# Designing a minibinder against a Flavobacteriaceae Tr-type G domain protein

The surface this binder covers spans two helical stretches, their adjoining loops and a few strand residues, mixing hydrophobic side chains with charged ones. It belongs to a Tr-type G domain-containing protein from Flavobacteriaceae.

Target sequence: MKSILIIGTKDGGKSTTITEVCKMLNPTKVYKLNTNQKIIENAQVNDIYNNTFIIEVNGKFILVVAGAPPEQGKPLKDLIEICLEINIKISFLLVSKRTSERKEGFNTIKDLNDFSELIYTERINPIPLVDEKDPNSFKQDVNWKNRITKIHELILSNI

The starting minibinder, 67 residues long: NNSPFHLSRQQFQEMPADAARNFERQARRIREAGAAGADPDDVRRAMQDAERTYLRFRGRILEVEAQ

Modelled complex:
Amino acid sequence: MKSILIIGTKDGGKSTTITEVCKMLNPTKVYKLNTNQKIIENAQVNDIYNNTFIIEVNGKFILVVAGAPPEQGKPLKDLIEICLEINIKISFLLVSKRTSERKEGFNTIKDLNDFSELIYTERINPIPLVDEKDPNSFKQDVNWKNRITKIHELILSNI
Amino acid sequence: NNSPFHLSRQQFQEMPADAARNFERQARRIREAGAAGADPDDVRRAMQDAERTYLRFRGRILEVEAQ
């Protein structure tokens, strides 16, 4: 399976980037992964913010790690193993990571390389506000739109 | 197994091969780092860790298949 990594600071837009990519993918099914009980729960694409989700796109499952693994208290390798234990074949990984990952037992890049072919890394840089008085105006920036479109196209061509 | 999902026999047969390809890719990257001047002890430890990770995951695939 192949993977994409989103790297950013806390509140740097990595989860928002993942949410918007998932919306554009228009999944036929969305599940929240309950990592403690090792079960899936029905969800909607708008619920994708932090935590871990599984989405179905074109008959294939994508593991969506919207919350960085240390913030969830679960290494990426453990999330992948949970999917195996519940009999879900993951065809693609979309994973967020904090720019600094210092917590003992966490190495998201190593886990991606151990379990997948990492094909693209997006490092989130702050996008200037189009209107400094509107904190959401960055979504009108062409660089924001191009980021979302690029990741969406990479996923579709590689699942 | 309480999952509403089902892995086919073919999917279970393919998963060990996929895991092996990931290990081969990782092993190549580690060898390339050694050729580029990485500490030989770090290269050896990284290779041992990559192999252990692969063998453990391969073992888990076979265990889940047998359930």

The binder's opening loop lies against the target's Tyr31, Ile40, Phe61 and the stretch from Ile86 to Lys89. Its first helix meets target Lys89 and Asn113 through Glu117. Its second covers target Ile80, Leu84 and Phe115, along with nearby charges.

All structures and changes in binding here are computed, not measured, and reflect how a structure prediction model rates each interface. Each mutant is built on and compared with the template, the best design so far. Substitutions always refer to the binder.

1. What does F5S/I61V do to the starting design? It ranks far worse. Binder Phe5 nestles among target Tyr31, Ile40, Phe61, Asn87 and Ile88, while binder Ile61 rests on target Leu84. Both substitutions remove hydrophobic bulk, a plausible cause, though the mutant cannot be placed reliably enough to read new contacts.

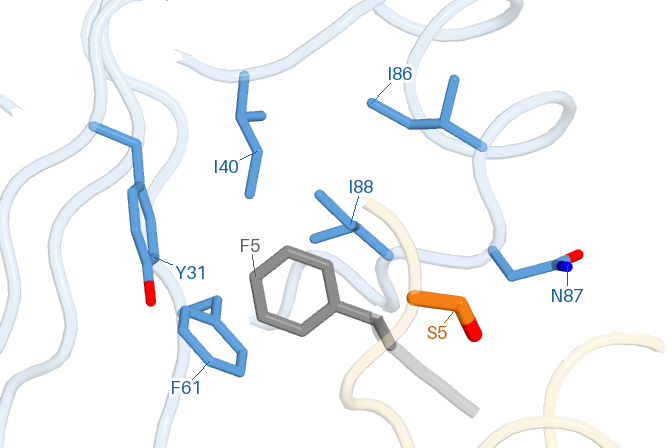
F5S beside target Tyr31, Ile40 and Phe61, with the old side chain gray, the new one orange and target residues blue. Each close-up shows one of several predicted models, with close polar atoms joined by dashes; only those that persist from model to model count as bonds in the text.

2. How does F5N/R29N fare? It is expected to hurt badly. Binder Asn5 only grazes target Ile86 through Ile88, leaving the strand residues behind, and position 29 loses its hydrogen bond to target Asn113. Contacts shift elsewhere, including a new salt bridge from binder Asp18 to target Lys89, but apparently cannot compensate.

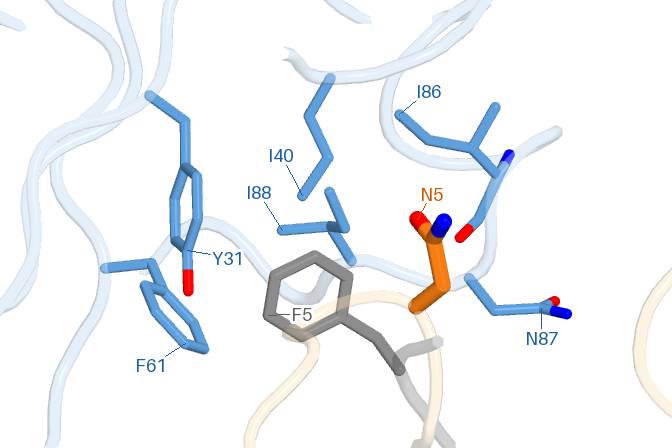
F5N with target Tyr31, Ile40, Phe61 and Ile88.

3. Does R25V/I61T help or hurt? This mutant ranks far worse and has no dependable bound position. Valine cannot reproduce the salt bridge from binder Arg25 to target Glu117, and threonine offers target Leu84 a smaller, more polar partner. Either loss could matter.

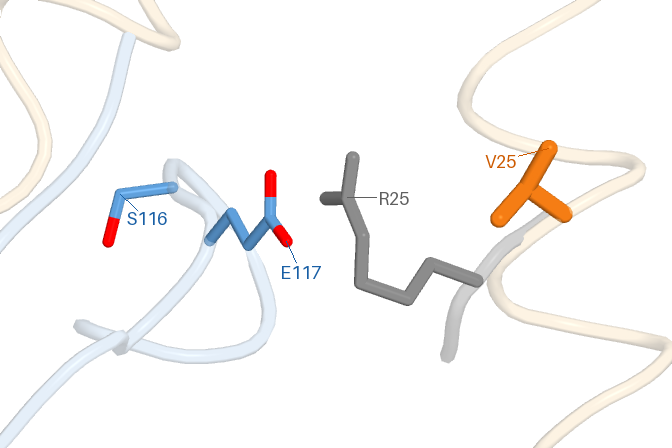
R25V overlaid on the template's pose, near target Ser116 and Glu117.

4. What comes of D42E/F57Y? It ranks better and becomes the template. Position 42 in the binder's second helix has no lasting target contact before or after. Binder Tyr57 keeps an aromatic ring against target Ile80, Leu84 and Phe115, adding only a hydroxyl. These unchanged contacts do not explain the gain.

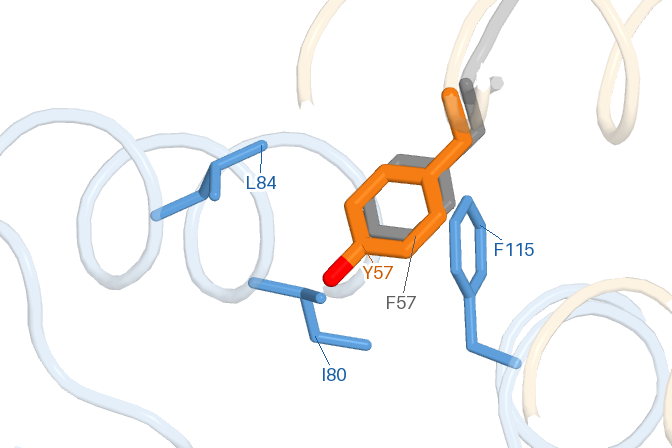
F57Y with target Ile80, Leu84 and Phe115.

5. Where does E14M/Q26W land? It ranks far worse, with its placement uncertain. In the template, Glu14 pairs with target Lys89 and Gln26 hydrogen-bonds to target Asp114. Methionine has no charge and tryptophan is bulky and mostly nonpolar, so both may suit these partners poorly.

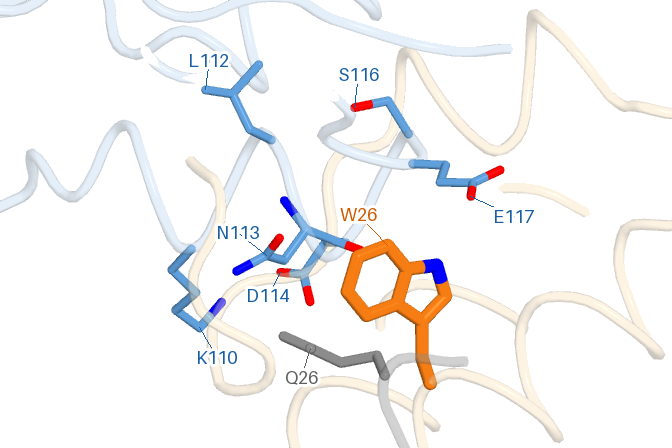
Q26W laid onto the template's pose, with target Lys110, Asn113 and Asp114.

6. What happens with F5V/L7Q? The pair is expected to hurt greatly, and no trustworthy complex emerges. Valine is probably too short to fill the target's hydrophobic patch as binder Phe5 does. Glutamine adds polarity where binder Leu7 leans on target Asn87 and Lys89.

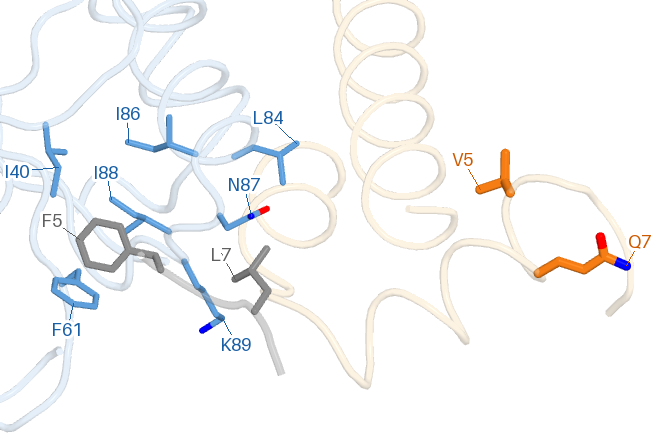
F5V/L7Q superimposed on the template's pose, beside target Ile40, Phe61, Asn87 and Lys89.

7. How does Q11N/N22P compare? It ranks far worse, leaving the new contacts unknown. Binder Gln11 touches target Lys89, and binder Asn22 hydrogen-bonds to the backbone of target Phe115. Shortening the former may cost reach, while proline removes the latter's amide and could distort the first helix.

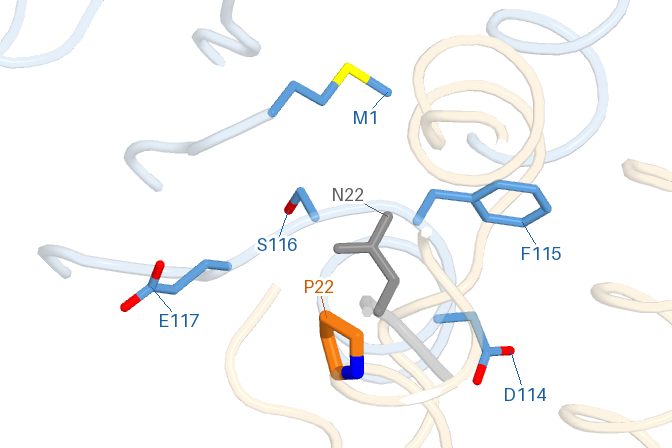
N22P overlaid on the template's pose, near target Phe115 and Ser116.

8. What is the effect of D18N/D49Y? It is expected to hurt severely. The template's Asp18 hydrogen-bonds to the backbone of target Met1, and its Asp49 forms a salt bridge with target Lys110, despite lying near the target's acidic Asp114. Losing the binder's charges may cost more than relieving that repulsion gains, but there is no reliable pose to check.

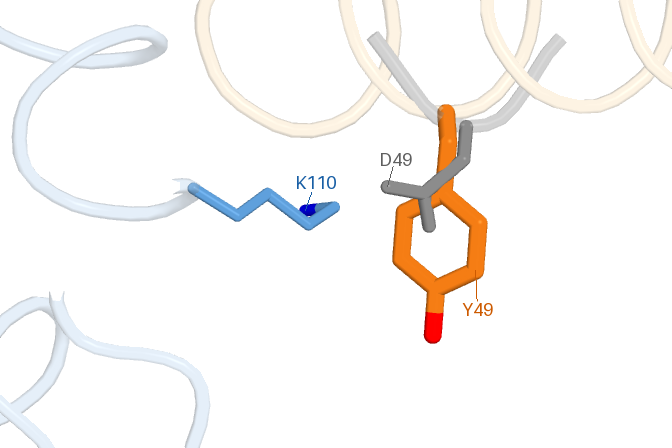
D49Y laid onto the template's pose beside target Lys110.

9. And Y57K/I61W? This mutant ranks far worse and finds no convincing fit. Binder Tyr57 and Ile61 together cover target Ile80, Leu84 and Phe115. Lysine would bring a charge onto that greasy surface, and tryptophan might crowd it.

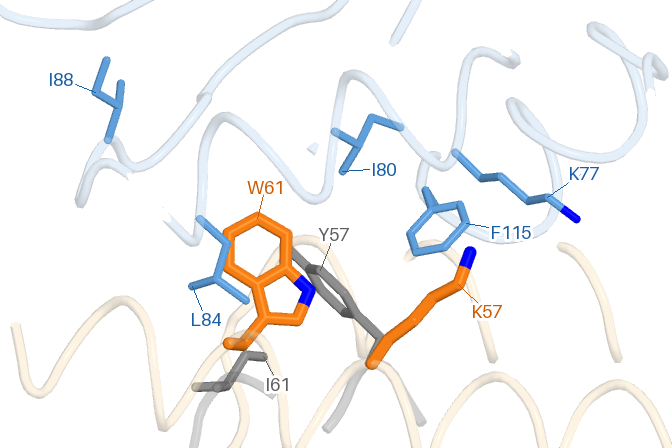
Y57K/I61W superimposed on the template's pose, with target Ile80, Leu84 and Phe115.

10. What follows from Q26H/R60Y? It ranks far worse, with an unresolved binding arrangement. Tyrosine cannot replace the salt bridges from binder Arg60 to target Glu81 and Glu85. Histidine may also miss the hydrogen bond that binder Gln26 makes to target Asp114.

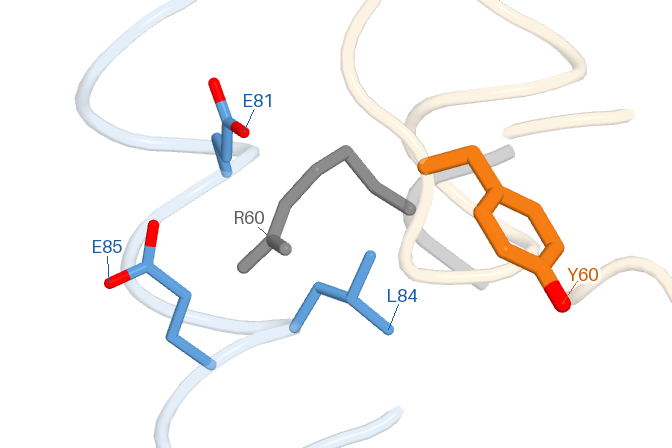
R60Y overlaid on the template's pose, near target Glu81, Leu84 and Glu85.

11. Does Q11F/D49I help or hurt? It is expected to hurt a great deal. Binder Gln11 and Asp49 meet target Lys89 and Lys110, respectively. Hydrophobic replacements offer those lysines no opposite charge and forfeit the Lys110 salt bridge, a possible explanation, although the mutant's own contacts are uncertain.

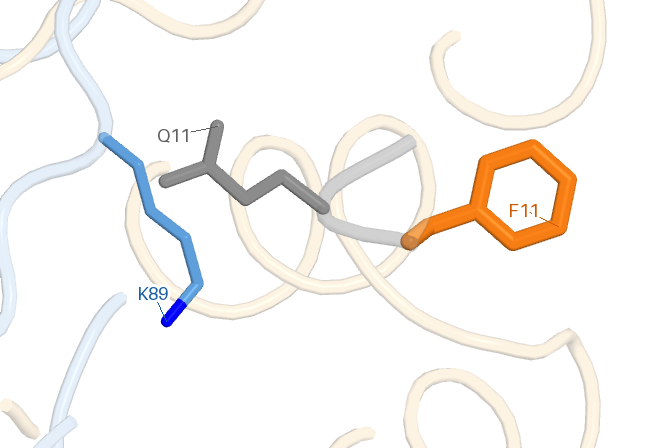
Q11F laid onto the template's pose beside target Lys89.

12. How does L7F/E14D turn out? It ranks far worse and cannot be positioned with confidence. Binder Leu7 and Glu14 both engage target Lys89, through packing and a salt bridge. The substitutions preserve hydrophobicity and charge while altering size, so the old contacts do not readily explain such a large drop.

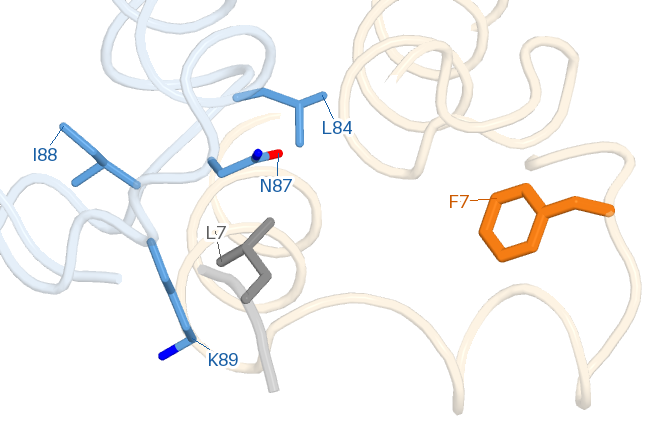
L7F superimposed on the template's pose, near target Asn87 and Lys89.

13. What about S3L/I61Y? The mutant ranks far worse, without a credible docking position. Binder Ser3 sits against target Ile86 and hydrogen-bonds to its backbone, which a leucine side chain cannot do. Tyrosine may also fit against target Leu84 less neatly than binder Ile61.

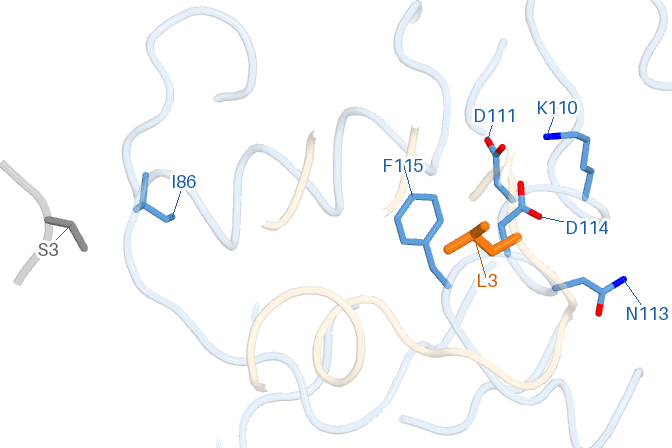
S3L overlaid on the template's pose, with target Ile86, Asp114 and Phe115.

14. What does P16L/Q26K change? It is expected to help, and both substitutions join the template. Binder Lys26 trades glutamine's hydrogen bond to target Asp114 and contact with Asn113 for a salt bridge to Asp114, though it approaches the target's positive Lys110. Binder Glu14 gains packing against target Lys89, while binder Tyr57 loses target Leu84. The new charge pair is a plausible cause, but P16L could contribute by stabilizing the first helix, even without steady target contact.

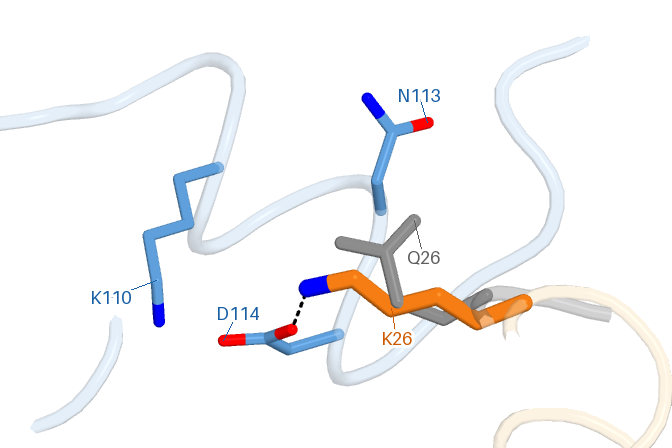
Q26K with target Lys110, Asn113 and Asp114.

15. Where does L7K/V64I stand? It ranks worse. Binder Lys7 keeps target Asn87 but loses Lys89, perhaps through charge repulsion. Binder Ile64 reaches target Glu85 as well as Leu84, yet among other shifts, binder Tyr57 slips off target Ile80.

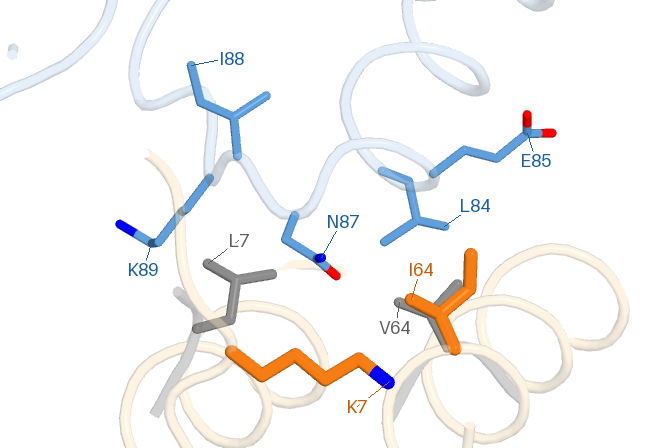
L7K/V64I with target Leu84, Glu85, Asn87 and Lys89.

16. How does F5R/R25H perform? It is expected to hurt. Binder Arg5 retains only target Phe61 from the phenylalanine's partners, and binder His25 merely brushes target Glu117, with no salt bridge. Binder Asn22 switches its hydrogen bonding from the backbone of target Phe115 to those of Asp114 and Ser116, seemingly too little to offset the losses.

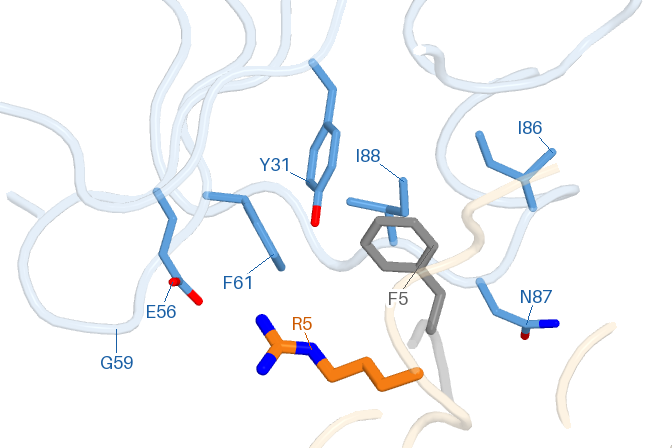
F5R with target Tyr31, Phe61, Asn87 and Ile88.

17. What results from L7Y/R29K? It ranks about the same, so the template stays. Binder Tyr7 packs more broadly than leucine and hydrogen-bonds to the target backbone at Cys83, Leu84 and Ile88. Binder Lys29 gives up arginine's faint contact with target Asn113. The contacts do not explain why this richer interface brings no gain.

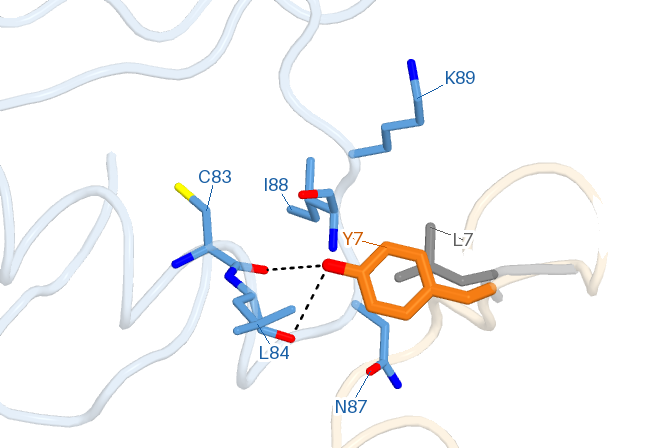
L7Y with target Cys83, Leu84, Asn87, Ile88 and Lys89.

18. How does E14D/T53W rank? It comes out roughly level and is not carried forward. The shorter binder Asp14 scarcely reaches target Lys89, while binder Trp53 covers target Asp114 and Phe115 as threonine does. Elsewhere, binder Arg25 loses its salt bridge, Met15 gains target Leu84, and Lys26 no longer lies close to target Lys110. Gains and losses may cancel.

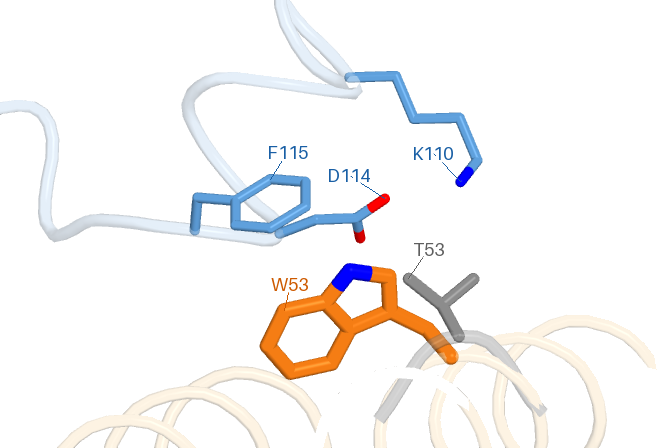
T53W with target Lys110, Asp114 and Phe115.

19. What does N22W/K26S do? It ranks worse. Binder Trp22 spreads across target Met1 and Asp114 through Ser116 but lacks asparagine's hydrogen bond. Binder Ser26 loses the salt bridge to target Asp114, and binder Arg25 leaves target Glu117 for the backbone of Asn113. Extra packing seems a poor trade for these polar links.

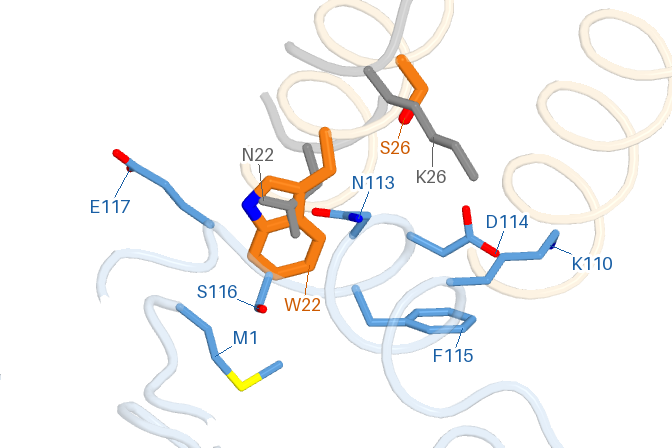
N22W/K26S with target Met1, Asn113, Asp114, Phe115 and Glu117.

The best design overall is mutant 14, carrying P16L/Q26K/D42E/F57Y. It ranks far better than the start, and its interface is predicted with confidence.

Final sequence: NNSPFHLSRQQFQEMLADAARNFERKARRIREAGAAGADPDEVRRAMQDAERTYLRYRGRILEVEAQ

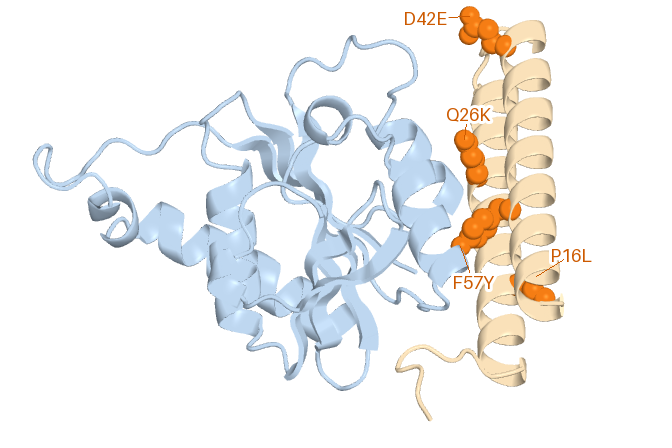
The final complex, with the target pale blue, the binder pale orange and side chains that differ from the start as orange spheres.

So what does this target want? Because substitutions come in pairs, preferences at single positions remain inferences. The predictions favor two hydrophobic anchors. One is binder Phe5 against target Tyr31, Ile40, Phe61 and Ile88, and every mutant replacing it ranks worse or far worse. The other is an aromatic residue at binder position 57 against target Ile80 and Phe115, with binder Ile61 and Val64 covering target Leu84.

Around these anchors, the predictions favor complementary charges: binder Arg25 with target Glu117, Lys26 with target Asp114, Asp49 with target Lys110, and Arg60 with target Glu81 and Glu85. They also favor a small amide at binder position 22 to hydrogen-bond with the target backbone.

Binder positions 7, 14 and 53 show some latitude, since tyrosine, aspartate and tryptophan, respectively, appear in mutants that rank about the same, though E14D also appears in one that ranks far worse. The changes expected to hurt are shrinking the anchors, putting charge into them, and exchanging well-matched polar residues for hydrophobic bulk.